The target is an (S)-ureidoglycine aminohydrolase cupin domain-containing protein from Pseudomonadota, possibly just one domain of it.

Target sequence: MSIANIMVYGQKLPAVEESRPDATKIIAGDPLQRTWNYYESSDGKLYSGIWEAEPGTWRINYDEAEYCIILEGQSRLTDEHGAVLELRPGSAIFIPPGFKGTWEVVTRTRKHYVIYL

Starting minibinder: MSEENLSPEERERRRIEAMIRGVYRIMFKVKMENGHARKLSKEELKELAEEYGVELDEELEEIIENYDPDAEGDQFSRAMDKILEKLEEKLQ

Structure prediction before any mutation:
């Protein structure tokens, strides 16, 4: 194992996967998502990469743990009680299992994520 | 070791481990698209299982046959967890 095996986000981009949230979960917009997944652990439980989405709002329900940091754009998380967390470049958050609410992409948002299933 | 040099038991273990990774890959794909609350039909689950190399034997088919996407709660995650439990039992 060497420095050459260390991944630098933004360099040597892996294949992109494009998707949209399930239409029944979309509240607004047309949130096209792009995912560049850099790392998958050998047991399939740990993932890390870059995610980007176009403006839109959809319902989310986290059954996994996620650390992420916002690199570009503005987004908002809203919980089931209406409380809002604003996300902007530099926002670093951990979303624990059990979070339910909405993700709103206000302007095209890009984040680096670490997801544990 | 190359696959041809593995014992039947080690080949079976590697097959089950690949299926478990397949289940996690399905979970990752679905979670990245819309969180865990996605409603998938039984047909969509079977298509994902085929795509990600999760071979459906009678036990796993029964889990999918009992899957009700309209029931309360996160039925997708529950079905995936049940499949994982069965596969992990095969490794014990």
């Amino acid at each position: 194992m060497s420095i050459a095996n260390i991944m630098v986000y933004g360099q040597k981009l892996p294949a992109v996967e494009e998707s949209r949230p399930d239409a029944t979960k979309i509240i607004a917009g047309d949130p096209l998502q792009r995912t560049w997944n850099y790392y998958e652990s050998s047991d399939g439980k740990l993932y890390s990469g870059i995610w980007e989405a176009e403006p839109g709002t959809w319902r989310i329900n986290y059954d996994e743990a996620e650390y992420c940091i916002i690199l570009e754009g503005q987004s908002r998380l809203t919980d089931e009680h209406g409380a809002v967390l604003e996300l902007r470049p530099g926002s670093a958050i951990f979303i624990p299992p059990g979070f339910k609410g909405t993700w709103e992409v206000v302007t095209r948002t890009r984040k680096h994520y670490v997801i544990y299933l | 070791m190359s696959e041809e040099n593995l014992s039947p038991e080690e080949r079976e273990r590697r097959r089950i481990e690949a299926m478990i990774r397949g289940v996690y890959r399905i979970m990752f794909k679905v979670k990245m698209e819309n969180g865990h609350a996605r409603k998938l039909s039984k047909e969509e689950l079977k298509e994902l299982a085929e795509e990600y190399g999760v071979e459906l034997d009678e036990e796993l088919e029964e889990i999918i046959e009992n899957y009700d996407p309209d029931a309360e709660g996160d039925q997708f995650s529950r079905a995936m967890d049940k499949i994982l439990e069965k596969l992990e039992e095969k490794l014990q």

All structures and outcomes here were computed rather than measured, so every statement about binding is a prediction drawn from a modeled interface.

The first variant, p.Phe28Leu, replaced an aromatic residue in the binder's first helix that lay against the target's Asn37, Tyr47 and Tyr113. Predicted binding was much weaker, and the model could no longer place the binder reliably. Leucine is hydrophobic too, but it probably lacked the broad, flat face needed to fit against the tyrosines.

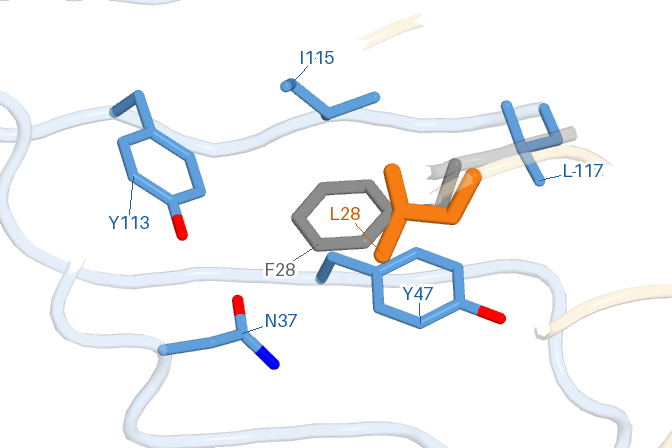
The p.Phe28Leu change near the target's Asn37, Tyr47 and Tyr113, with the old side chain in gray, the new one in orange and target residues in blue. Only one of the repeated predictions is pictured each time, with dashes for its possible hydrogen bonds; some don't hold up in repeat predictions, and the text doesn't count them.

With p.Phe28Ala, the ring resting on that same patch was cut back to a methyl group. The result was a large predicted loss, again without a trustworthy docked position. Alanine suits a helix, so the likelier problem was the empty space left at the interface.

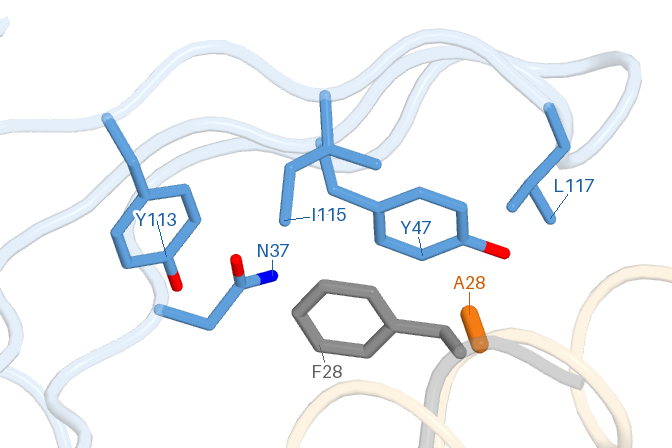
The p.Phe28Ala change beside the target's Asn37, Tyr47 and Tyr113.

The variant p.Phe28Trp/p.Lys31Ser paired a bigger ring at the tyrosine patch with the removal of a lysine that touched the target's Glu64. By the model, it was less likely to bind. Trp28 kept the old partners and reached the target's Ile115, while Ser31 hydrogen-bonded to Glu64. However, the binder shifted, and its Met32 came away from the target's Trp51 and Tyr113. The extra bulk may have displaced it, though the two changes could not be judged separately.

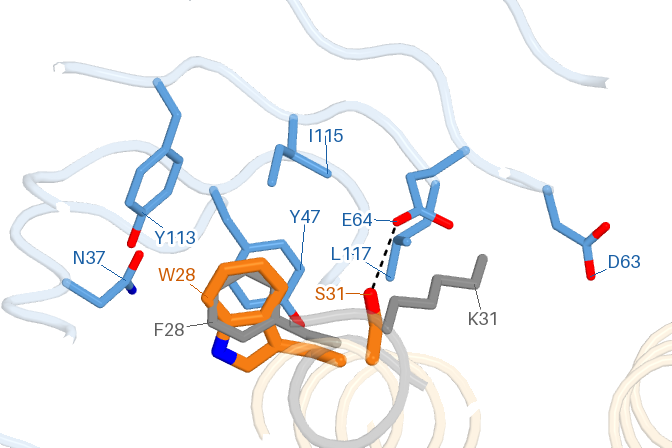
The p.Phe28Trp/p.Lys31Ser changes with the target's Tyr47, Glu64, Tyr113 and Ile115.

Next, p.Phe28Asn put a small amide where the ring met the target's Asn37 and tyrosines. Predicted binding fell sharply, and no dependable arrangement of the complex emerged. Asparagine can make hydrogen bonds, but that apparently could not replace aromatic packing.

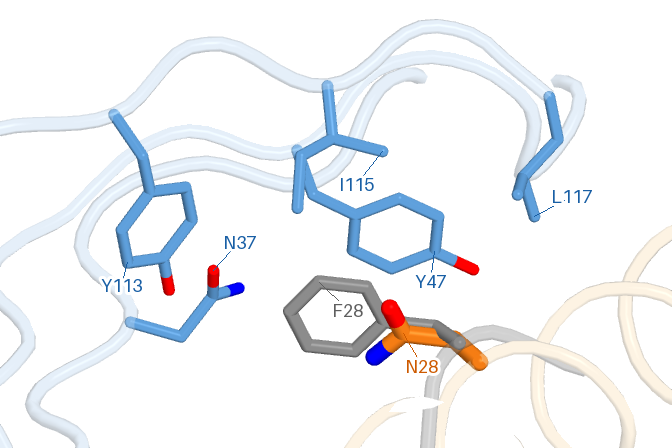
The p.Phe28Asn change next to the target's Asn37, Tyr47 and Tyr113.

Earlier in the same helix, p.Arg21Lys exchanged one positive side chain for another. The arginine had leaned on the target's loop residues Ser42 and Asp43. This variant brought a predicted gain and became the working design. Lys21 kept those neighbors, added contact with the target's Gly44 and formed a salt bridge with its Glu40. Lysine's compact charged tip probably fitted this acidic corner better than arginine's wide one.

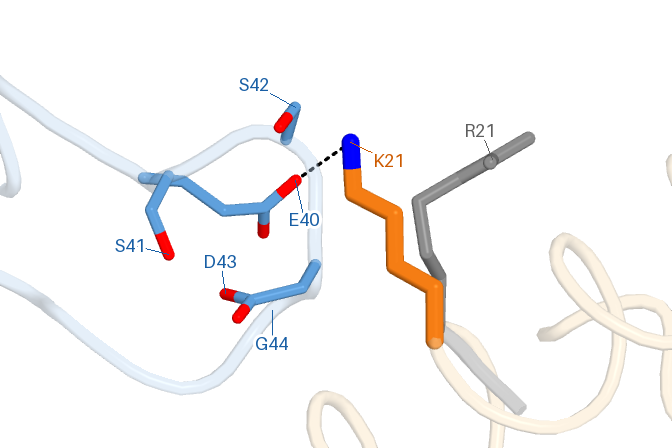
The p.Arg21Lys change alongside the target's Glu40, Ser42, Asp43 and Gly44.

In p.Tyr24Glu, an acid replaced the first-helix tyrosine that covered the target's Gly44, Lys45 and Leu117. The binder became far less likely to bind, by the model, and its placement was uncertain. Although glutamate might have paired with Lys45, losing the ring's packing surface seems to have mattered more.

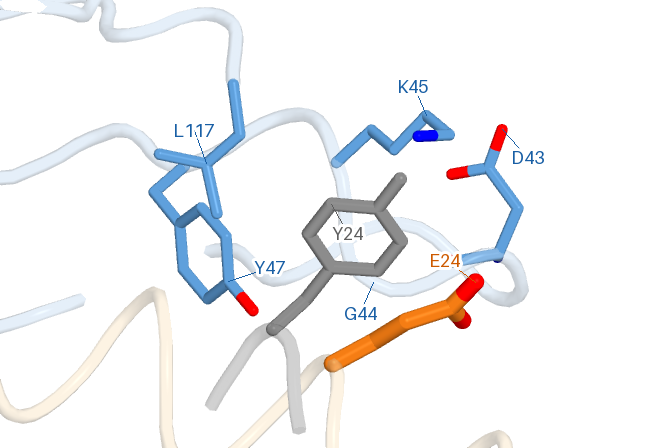
The p.Tyr24Glu change near the target's Gly44, Lys45 and Leu117.

Over in the binder's fourth helix, p.Ser77His enlarged a residue that only grazed the target's Asp63 in the working design. Predicted binding was essentially unchanged, and serine was retained. His77 settled against Asp63. Elsewhere, the binder's Glu33 gained a backbone hydrogen bond to the target's Ser19 but also approached the like-charged Glu17. Position 77 appeared to be peripheral, with room for either side chain.

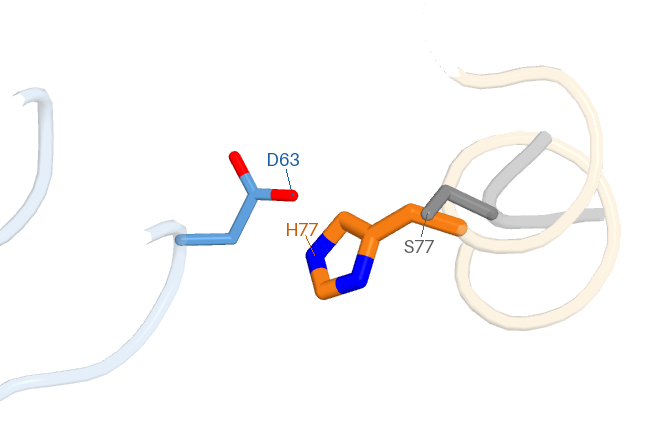
The p.Ser77His change and the target's Asp63.

The variant p.Phe28Ser/p.Lys39Arg altered both the ring on the target's tyrosines and a binder loop lysine that just brushed the target's Asp22. A large predicted loss followed, with no credible binding geometry. Given the earlier results at position 28, removing the ring was probably enough to explain it, although Arg39 was not tested alone.

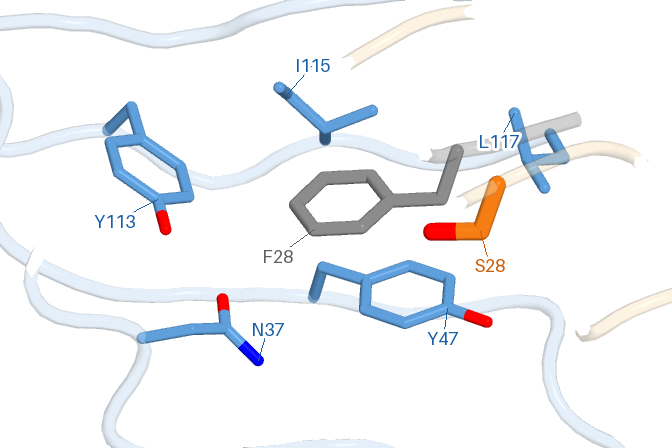
The p.Phe28Ser change with the target's Asn37, Tyr47 and Tyr113.

In the loop after the binder's first helix, p.Asn34Lys lengthened a residue that sat against the target's Pro21 and Trp58. The model rated it about as likely to bind as the working design, which kept its asparagine. Lys34 traded that packing for a hydrogen bond between its backbone and that of the target's Asp22. The binder's His36 gained a hydrogen bond to the target's Glu64, and its Glu33 made the same new contacts as with His77. These gains and losses may have canceled out.

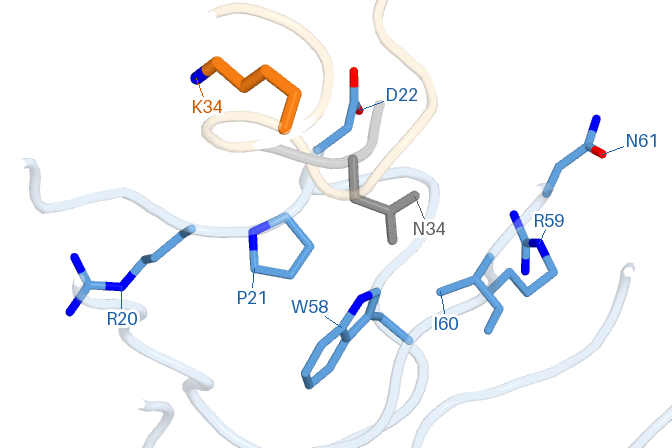
The p.Asn34Lys change among the target's Pro21, Asp22 and Trp58.

The change p.Lys21His acted on the lysine that bridged to the target's Glu40 and lay along Ser42, Asp43 and Gly44. Predicted binding was far weaker. His21 still touched all of them and hydrogen-bonded to Glu40 and the Ser42 backbone, but the salt bridge was gone. Histidine is mostly uncharged at neutral pH, so this site likely needed a well-placed positive charge as well as contact.

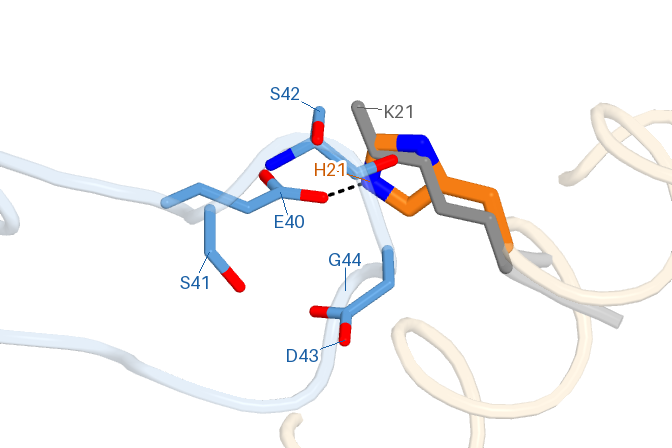
The p.Lys21His change beside the target's Glu40, Ser42, Asp43 and Gly44.

One helical turn along, p.Arg25Leu replaced an arginine that also lay against the target's Glu40 and formed a salt bridge with it. This produced a steep predicted loss and left the docking unresolved. Leucine offers neither the reach nor the charge to engage a carboxylate, and Lys21 apparently could not compensate.

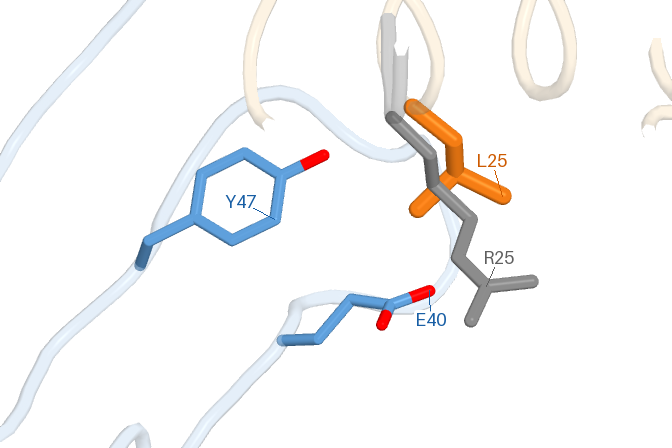
The p.Arg25Leu change near the target's Glu40 and Tyr47.

With p.Lys39Leu, the binder loop lysine that skimmed the target's Asp22 became hydrophobic. The prediction hardly moved, and the working design stayed as it was. Leu39 made no lasting contact with the target, suggesting that the lysine had contributed little.

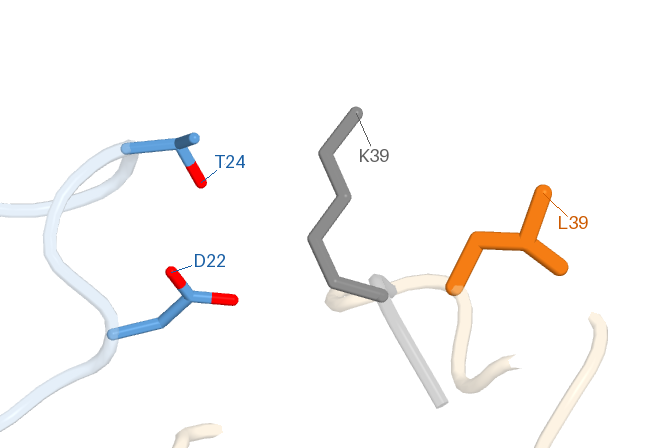
The p.Lys39Leu change with the target's Asp22 and Thr24.

Two loop changes came together in p.Glu33Pro/p.Lys39Asp. The glutamate had rested on the target's Ser19, while the lysine had only a glancing contact with Asp22. Predicted binding was stronger, and both changes entered the working design. Pro33 nestled against the target's Thr35, Trp51 and Tyr113, whereas Asp39 found no consistent partner. Proline stiffens a loop and packs well on aromatic rings, which offers a plausible explanation, but neither change was tested alone.

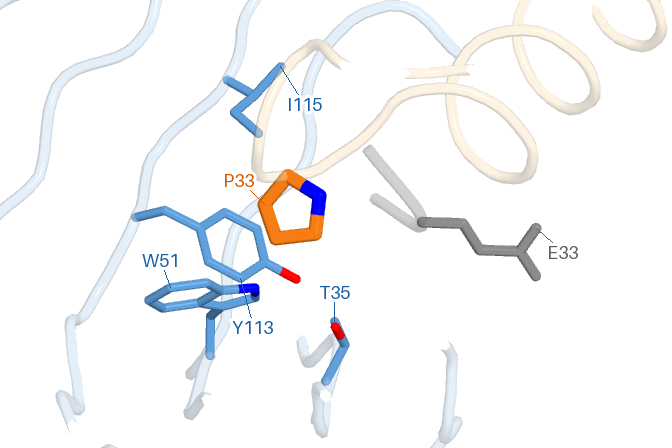
The p.Glu33Pro change by the target's Thr35, Trp51 and Tyr113, with the old binder laid onto the new pose.

In the same loop, p.Arg38Lys swapped out an arginine that contacted the target's Asp22 and made a salt bridge with it. The model judged this variant more likely to bind, so it became the working design. Lys38 still touched Asp22 but lost the bridge. New salt bridges appeared elsewhere, from the binder's Lys29 to the target's Glu17 and from the binder's Asp39 to the target's Lys25, although Asp39 also came near the like-charged Asp22. The benefit may have been indirect, since the contacts at position 38 did not explain it.

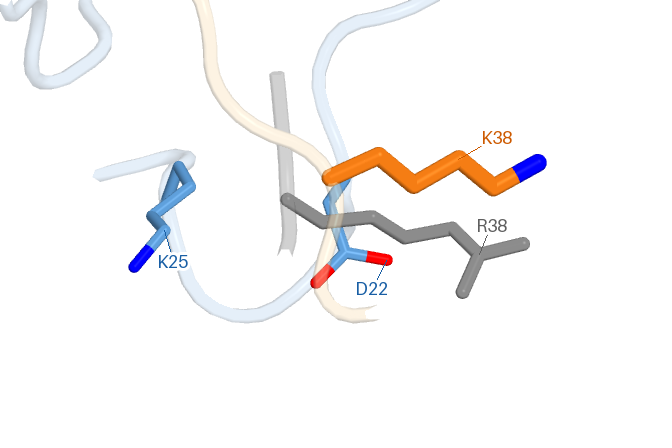
The p.Arg38Lys change next to the target's Asp22 and Lys25.

The variant p.Lys21Arg/p.Pro33Asn changed two well-connected binder residues. Lys21 had bridged to the target's Glu40 and hydrogen-bonded to the Ser42 backbone. Pro33 had lain on the target's Thr35, Trp51 and Tyr113, with a backbone hydrogen bond to Tyr62. The outcome was a predicted loss, and the working design was kept.

Arg21 only packed against Ser42 and Asp43, while Asn33 moved to hydrogen-bond with the target's Glu17, Ser19 and Gln33. The binder shifted as well. Its Met32 left the target's Glu64 and Leu117 for Trp51, and its Lys31 exchanged a hydrogen bond to the target's Asn61 backbone for a salt bridge with Glu64 and contact with Leu117. Arginine had already fared worse than lysine at position 21, so the share due to Asn33 remained unclear.

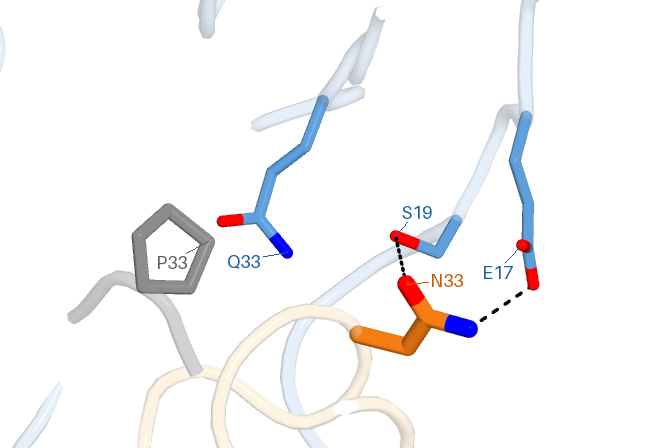
The p.Pro33Asn change near the target's Glu17, Ser19 and Gln33, with the old binder laid onto the new pose.

In p.Tyr24Met, a flexible hydrophobic chain took the place of the ring over the target's Gly44, Lys45 and Leu117. Predicted binding was much weaker. Met24 touched the same residues, so the contacts alone did not account for the drop. Together with the glutamate result, it suggested that tyrosine's rigid, flat shape mattered here.

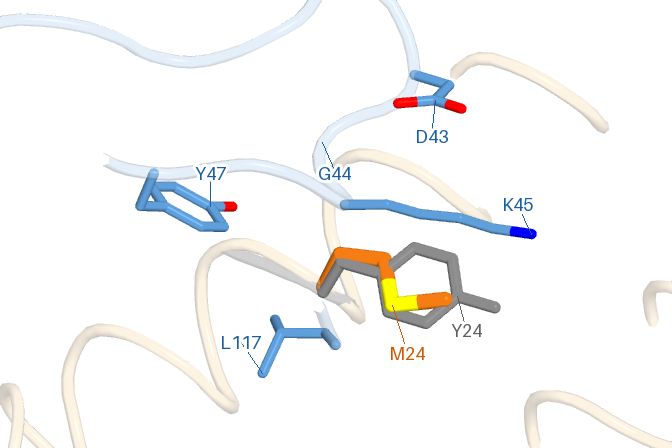
The p.Tyr24Met change against the target's Gly44, Lys45 and Leu117.

The best design overall carried p.Arg21Lys/p.Glu33Pro/p.Arg38Lys/p.Lys39Asp. Its interface was modeled with confidence, and it was far more likely to bind than the starting design, by the model.

Final sequence: MSEENLSPEERERRRIEAMIKGVYRIMFKVKMPNGHAKDLSKEELKELAEEYGVELDEELEEIIENYDPDAEGDQFSRAMDKILEKLEEKLQ

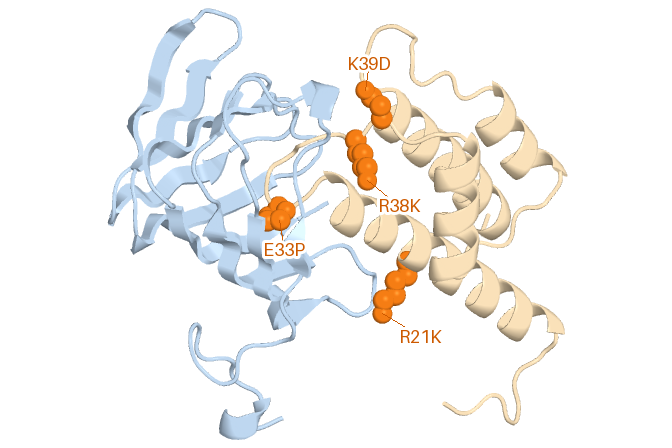
The whole final complex, with the target in pale blue, the binder in pale orange and side chains that differ from the start as orange spheres.

For this target, the predictions favored a binder helix presenting aromatic rings beside positive charges. They preferred Phe28 on the target's Asn37, Tyr47 and Tyr113, and Tyr24 over its Gly44, Lys45 and Leu117. The target's Glu40 was best served by Lys21 and Arg25 together. Non-aromatic replacements at 24 or 28, histidine at 21 and leucine at 25 all brought large predicted losses. Arginine at 21 also did worse, as did tryptophan at 28 when paired with Ser31.

The binder's loop left more room for change. The predictions favored Lys38 near the target's Asp22 and, as a pair, Pro33 on the target's Trp51 and Tyr113 with Asp39, which ended up near its Lys25. Lysine at 34, leucine at 39 and histidine at 77 in the fourth helix made little difference. Overall, the model favored preserving the helix's rings and salt bridges while refining the loop beside them.